Scientist: The target is a Pseudomonas response regulator, with this sequence: MTDLVPASATSPPNVLIVEDESMIRELLTLYLEDWGACVTAVASADEGRDEILSRNWSLLLSDVQTPGVLNGVDLAWITSQQKPQTRIIVMSGYYEFAGRVLPEGAVFLPKPWPLTRLNEIITGELAKAVKVECTLAK

The starting binder is this antibody Fv: VH: QVQLVQSGAEVKKPGASVKVSCKAFGYTFTNYQIHWVRQAPGQGLEWVGWIFPIDGGTNYAQKFQGRVTMTRDTSISTAYMELSRLRSDDTAVYYCARFDAAYLYLDIWGQGTMVTVSS VL: DIQMTQSPSSVSASVGDRVTIACRASESIKKNLNWYQQRPGKAPQLLIYAADKLQSGVPSRFSGSGSGTDFTLTINSLQPEDFATYYCQQVYKYPLTFGGGTKLEIK

Computed backbone of the complex, before any changes:
Amino acid sequence: MTDLVPASATSPPNVLIVEDESMIRELLTLYLEDWGACVTAVASADEGRDEILSRNWSLLLSDVQTPGVLNGVDLAWITSQQKPQTRIIVMSGYYEFAGRVLPEGAVFLPKPWPLTRLNEIITGELAKAVKVECTLAK
Amino acid sequence: QVQLVQSGAEVKKPGASVKVSCKAFGYTFTNYQIHWVRQAPGQGLEWVGWIFPIDGGTNYAQKFQGRVTMTRDTSISTAYMELSRLRSDDTAVYYCARFDAAYLYLDIWGQGTMVTVSS
Amino acid sequence: DIQMTQSPSSVSASVGDRVTIACRASESIKKNLNWYQQRPGKAPQLLIYAADKLQSGVPSRFSGSGSGTDFTLTINSLQPEDFATYYCQQVYKYPLTFGGGTKLEIK
């Protein structure tokens, strides 16, 4: 159930993936596309920032450690401030995250995650998401 | 008005420590990183590191790792930079600056704190 | 570390002149470059971010261009308040690094 969802509940969710390992990035992309989402996937939180600022998203799924000056925690805070409707999942090894705080409502998914746990978390968060119409990437 | 106000000038001997404060006004202190940048007399700008006030996370330039500690007190919207084992080439103006991670820039700067290290 | 090289280190110019300042990165930083102005005895102030975007409140006579490794700051129709030192800064990779500065002096 979504609190602020527009009347059109059939629009596919617009999902941004931030993951620097190409094999994992491809796996997550295929998984979410099979789920029925429109997916944009980037290799760094710096690129993720560009995408967050450029358009609206249903869900951000971000790794913490990525190349560049931003990490996934920084991106979560940017997203919560710039796009408060976007659901946020942050994936991290436990000690990479230790001592950091995510925005309220963001979900931490510790690595390694079995696919059943990933599916449970993603499905739960997408059920809460405001539906955002997919747009073609340029 | 958005501003950062720093503590006053310091004179220290080699081997001592200095702690510079940076108080934020007019914005939500915890929403932005605070970066520290120094400038030796007549010279350019050198990045020291940052602190994120919401959780106290830090990132230090390797040159300062082990000698710099950045902290904050969110109840008074104040960031701190402490530099230990001072030497004469640490003589500089130390600036704090607000970093907006959404746009990757330092948009509000403190007035600077002169730290002089002399025998 | 990404080294930022500014040229010239100083330039003399008159009010009304057009001045161009260069900044070169030792490796590609895409458009992750900022320009700051520092007047004598003052803190730096942001002028340009993302290589070519003008910060709010900055006069339109300032402009930035470039991508990759080569960047320029241009000041059209120089004004008396523009005599200052200018720094570029990369925000692509830690440690964040600044150029050595370009001092703009009145001729």
């Amino acid at each position: 159930m979504t609190d602020l969802v527009p009347a059109s509940a059939t629009s596919p969710p617009n999902v941004l993936i931030v993951e620097d390992e190409s094999m994992i990035r491809e796996l997550l992309t295929l998984y979410l596309e099979d789920w029925g989402a429109c997916v944009t996937a980037v290799a760094s939180a710096d690129e993720g920032r560009d995408e967050i600022l450029s358009r609206n998203w249903s869900l951000l799924l971000s790794d913490v450690q990525t190349p560049g000056v931003l990490n996934g925690v920084d991106l979560a805070w940017i997203t919560s401030q710039q796009k408060p409707q976007t659901r946020i999942i942050v994936m991290s090894g436990y000690y990479e995250f230790a001592g950091r705080v995510l925005p309220e409502g963001a979900v931490f998914l510790p690595k390694p995650w079995p696919l059943t746990r990933l599916n449970e978390i993603i499905t739960g968060e997408l059920a809460k998401a405001v539906k955002v119409e997919c747009t073609l990437a340029k | 008005q958005v501003q950062l106000v720093q503590s006053g000038a310091e004179v220290k001997k080699p081997g001592a420590s200095v702690k510079v404060s940076c108080k934020a006004f007019g914005y939500t202190f915890t929403n932005y990183q605070i970066h520290w940048v120094r400038q030796a007399p007549g010279q350019g700008l050198e990045w020291v590191g940052w602190i994120f006030p919401i959780d106290g996370g830090t990132n230090y330039a390797q040159k300062f790792q082990g000698r710099v500690t950045m902290t904050r007190d969110t109840s008074i919207s104040t960031a701190y930079m402490e530099l230990s084992r001072l030497r004469s080439d640490d003589t500089a103006v130390y600036y704090c600056a607000r970093f907006d991670a959404a746009y990757l820039y330092l948009d509000i700067w403190g007035q600077g704190t002169m730290v002089t290290v002399s025998s | 570390d990404i080294q930022m090289t500014q040229s010239p280190s100083s330039v003399s110019a008159s009010v009304g002149d057009r001045v161009t300042i260069a900044c070169r990165a030792s490796e590609s930083i895409k458009k992750n470059l900022n320009w700051y102005q520092q007047r004598p005895g003052k803190a730096p102030q942001l002028l340009i971010y993302a290589a070519d975007k003008l910060q709010s409140g900055v006069p339109s006579r300032f402009s930035g261009s470039g991508s990759g490794t080569d960047f320029t700051l241009t000041i059209n129709s120089l004004q008396p308040e523009d005599f200052a030192t200018y720094y570029c800064q990369q925000v692509y990779k830690y440690p964040l690094t600044f150029g050595g500065g370009t001092k703009l002096e009145i001729k």

What does the site look like?

Colleague: All structures and binding outcomes here are computed rather than measured. Numbering is sequential along each chain, and binder residues are marked VH or VL.

The target's helices present hydrophobic W77 and I78, along with charged R49 and D74 and polar Q81 and Q82. Its loops add V69, L70, R100 and V101. In CDR-H2, VH F52 and VH I54 rest against W77, while VH D55 forms a salt bridge with R100. CDR-H3 covers R49, V69, L70, I78 and Q82, VH N31 meets Q81, and VL Y94 holds V69.

Scientist: Each trial is compared with the best design so far, the parent. What happens with VH F52Y and VH A102I?

Colleague: The pair is predicted to destabilize the complex greatly. In the parent, VH F52 lies against target W77, and VH A102 touches Q82 while its backbone hydrogen-bonds to R49. The variant cannot be placed reliably. An added hydroxyl or a bulky branched side chain might crowd the interface, but neither can be singled out.

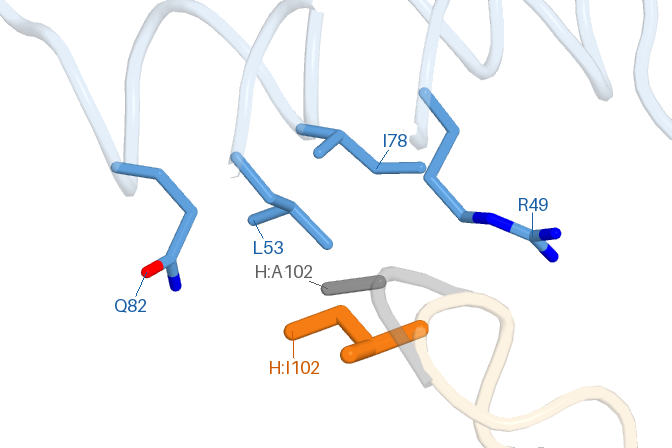
VH A102I is shown with target R49, L53, I78 and Q82, with the old side chain gray, the new one orange and target residues blue. In every panel, a dashed line is a polar contact in that particular model; the discussion ignores those that don't recur across predictions.

Scientist: What about VH Q33Y with VH L104G?

Colleague: That is a far poorer predicted binder. VH Q33 only grazes target D74, but VH L104 nestles against R49, V69 and L70. Glycine removes that hydrophobic side chain, and tyrosine adds bulk near an aspartate. Either could be costly, and there is no dependable structure to decide between them.

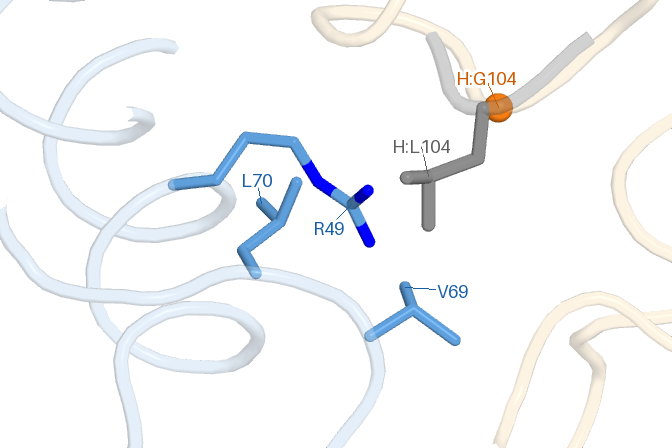
VH L104G is shown with target R49, V69 and L70.

Scientist: And VH N31G alone?

Colleague: It scores about level with the parent, which stays. The asparagine sits against target Q81, whereas glycine hardly reaches it, so that contact seems to contribute little.

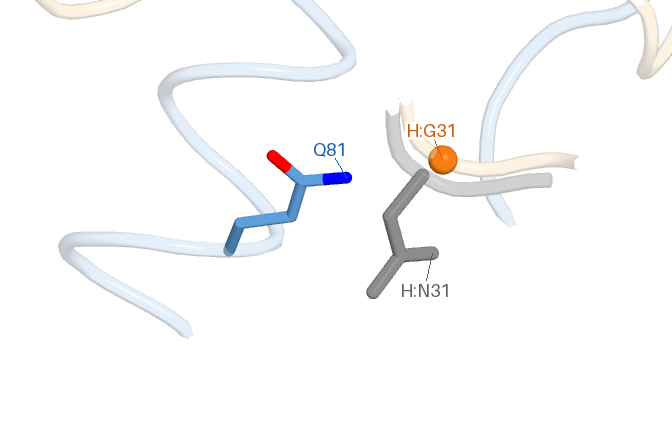
VH N31G is shown beside target Q81.

Scientist: How does VH F52T fare?

Colleague: It is predicted to bind much more weakly. Threonine gives up the contact with target W77 and merely brushes R100, and VH N31 also loses its packing against Q81. This single substitution suggests that the phenyl ring against the tryptophan anchors the interface.

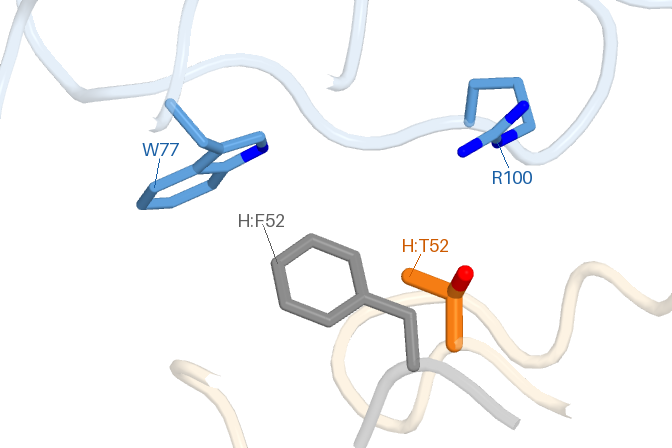
VH F52T is shown with target W77 and R100.

Scientist: What do VH Y103F and VH L104I do in CDR-H3?

Colleague: Predicted binding is essentially unchanged, so neither is kept. Isoleucine preserves the contacts with target R49, V69 and L70, and either ring at VH 103 touches the target only lightly. VH Q33 gains a hydrogen bond to D74 and VH F99 meets L70, without a net benefit.

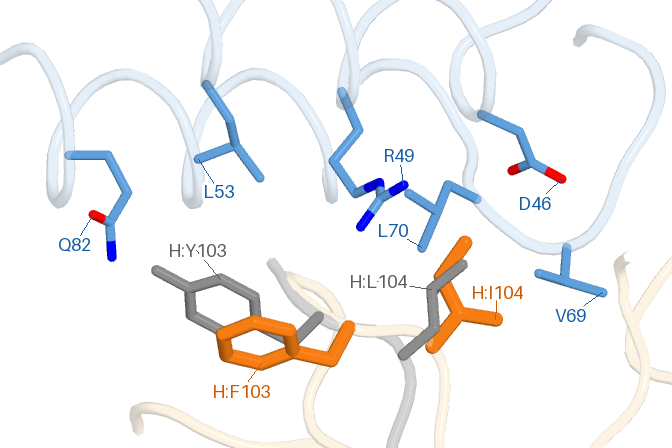
VH L104I and VH Y103F are shown with target D46, R49, L53, V69, L70 and Q82.

Scientist: How about VH I54L with VH A102Q?

Colleague: Together they are expected to hurt badly. The original residues contact target W77, R49 and Q82, and the new arrangement is too uncertain to read. This is another large loss involving a bigger residue at VH 102, but both also alter a partner of W77, so the cause remains open.

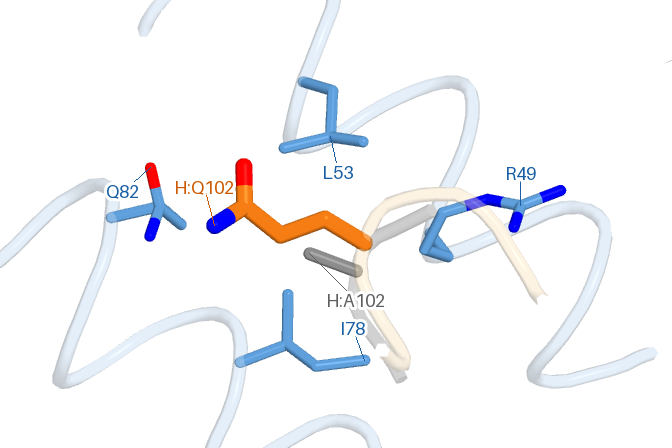
VH A102Q is shown with target R49, L53, I78 and Q82.

Scientist: And VH Y103W with VL Y94F?

Colleague: That trial scores much like the parent, which is retained. Tryptophan settles onto target L53, and VH Q33 gains a hydrogen bond to D74. VL F94 still touches V69 but lacks the hydroxyl that bonds to its backbone. Gains and losses may cancel, or each may be small.

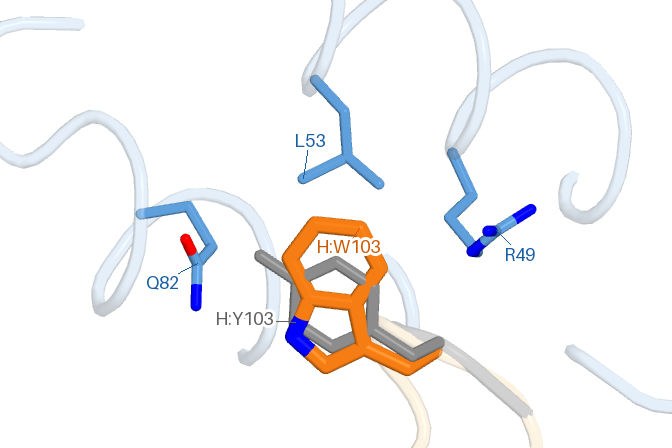
VH Y103W is shown with target R49, L53 and Q82.

Scientist: What comes of VH F52D and VH I54V?

Colleague: The variant scores far below the parent. Both original side chains lie against target W77, and no trustworthy placement emerges for their replacements. Given VH F52T, exchanging the ring for a small charged group is the likelier cause, though this trial does not isolate it.

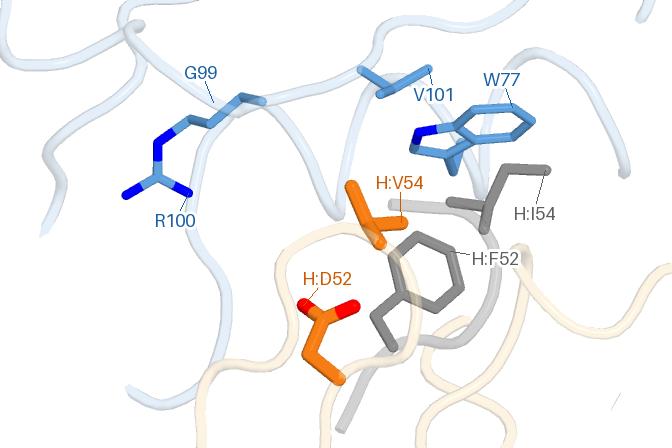
VH F52D and VH I54V are shown with target W77, G99, R100 and V101.

Scientist: What if VH N31G comes with VH A101I?

Colleague: They are expected to make little difference, and neither carries forward. Glycine again loosens the contact with target Q81. Isoleucine rests on I78 as alanine does, so its extra bulk finds no new partner.

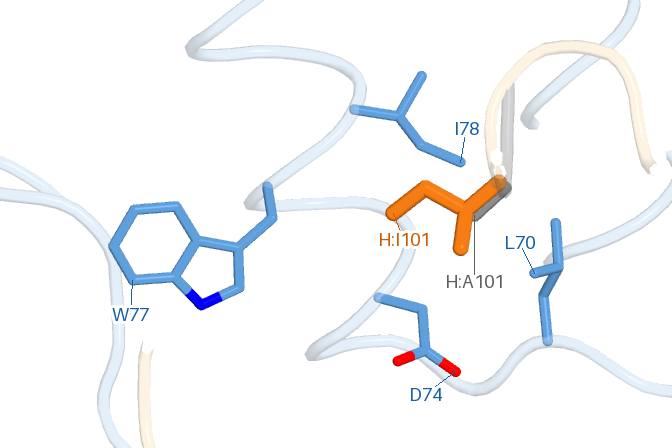
VH A101I is shown with target L70, D74, W77 and I78.

Scientist: And VH Y103D by itself?

Colleague: It is predicted to destabilize the complex severely. The tyrosine only skims target R49, L53 and Q82, so light contact does not make a position free to change. Aspartate grazes R49 without forming a salt bridge, and VH L104 loses its packing on that arginine. An unpaired charge or a disturbed loop could be responsible.

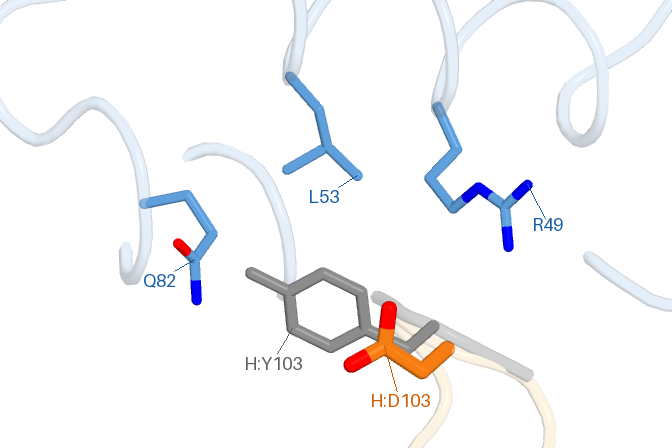
VH Y103D is shown with target R49, L53 and Q82.

Scientist: What about VH N31R with VH A101M?

Colleague: This is a better predicted binder and becomes the parent. Arginine keeps the contact with target Q81, while methionine reaches L70 and D74 as well as I78. Its long, flexible chain may fill space that branched isoleucine cannot, although the gain belongs to the pair.

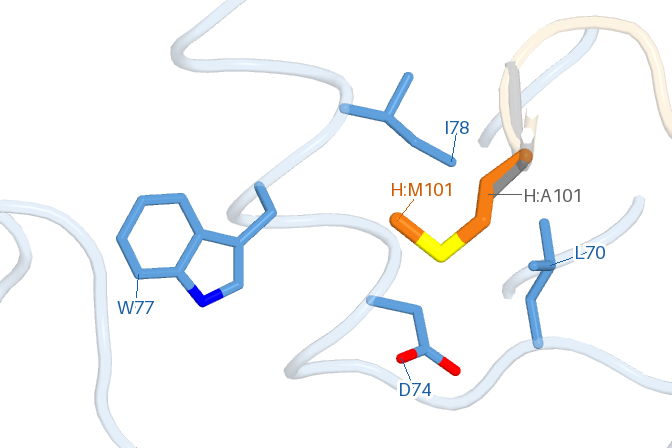
VH A101M is shown with target L70, D74, W77 and I78.

Scientist: From that parent, how do VH R31L and VH I54V fare?

Colleague: The variant is predicted to bind more tightly, and both substitutions are kept. Leucine retains target Q81 and adds W77, which the smaller valine still touches. More hydrophobic cover around the tryptophan is a plausible reason. Valine's acceptance here also points toward VH F52D as the earlier problem.

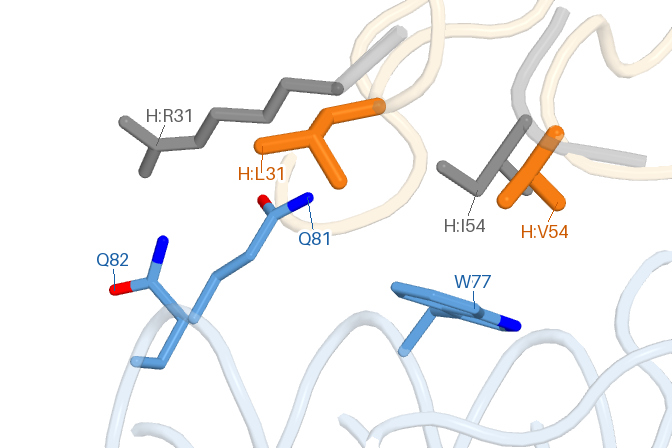
VH R31L and VH I54V are shown with target W77, Q81 and Q82.

Scientist: What does VH Q33K do?

Colleague: It is expected to help, and it joins the parent. Where glutamine scarcely reaches target D74, lysine forms a salt bridge. That charge pairing apparently outweighs the loss of packing between VH Y103 and target L53.

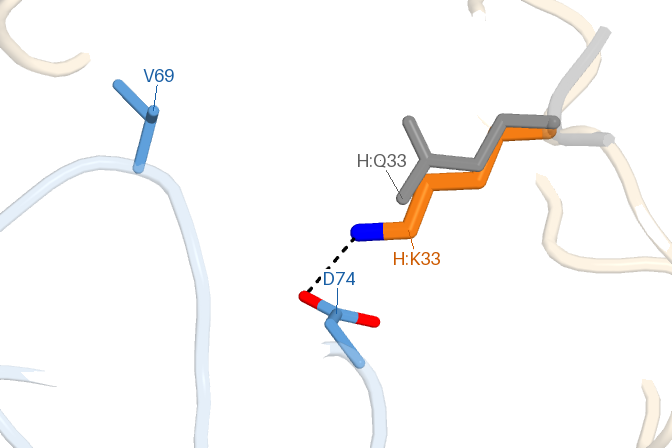
VH Q33K is shown with target V69 and D74.

Scientist: And VH A102E with VH Y103E?

Colleague: Predicted binding holds about steady, so the parent stays. VH E102 keeps the backbone hydrogen bond to target R49, lies against I78 and Q82, and hydrogen-bonds to Q82. VH E103 makes the salt bridge with R49 that the shorter aspartate misses, and VH L104 regains V69. These added contacts do not explain the flat outcome, though stripping water from two carboxylates may offset them. A larger residue can evidently fit at VH 102.

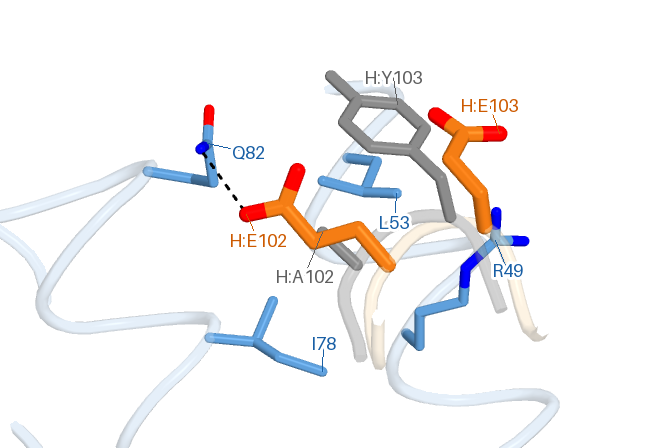
VH A102E and VH Y103E are shown with target R49, L53, I78 and Q82.

Scientist: Which design is best overall?

Colleague: The one carrying VH N31L, Q33K, I54V and A101M, with VL unchanged. It scores far above the start, and its interface is predicted with confidence. Its sequence is: VH: QVQLVQSGAEVKKPGASVKVSCKAFGYTFTLYKIHWVRQAPGQGLEWVGWIFPVDGGTNYAQKFQGRVTMTRDTSISTAYMELSRLRSDDTAVYYCARFDMAYLYLDIWGQGTMVTVSS VL: DIQMTQSPSSVSASVGDRVTIACRASESIKKNLNWYQQRPGKAPQLLIYAADKLQSGVPSRFSGSGSGTDFTLTINSLQPEDFATYYCQQVYKYPLTFGGGTKLEIK

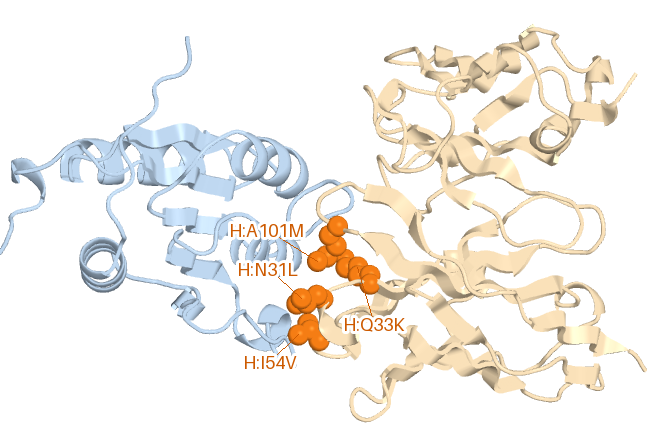
The whole final complex is shown with the target pale blue, the binder pale orange and side chains that differ from the start as orange spheres.

Scientist: So what does this target want from a binder?

Colleague: The predictions favor hydrophobic cover for target W77, with phenylalanine at VH 52 supported by leucine at VH 31 and valine at VH 54. They favor matched charges, with VH K33 against target D74 and, though never varied, VH D55 against R100. Along target L70 and I78, they point to a long, flexible hydrophobe at VH 101 and leucine or isoleucine at VH 104. Alanine suffices for the backbone bond from VH 102 to target R49, and tyrosine or phenylalanine at VL 94 can cover V69.

They argue against small polar residues at VH 52 and aspartate at VH 103. The VH pairs F52Y with A102I, Q33Y with L104G, and I54L with A102Q are also disfavored, with individual blame unresolved.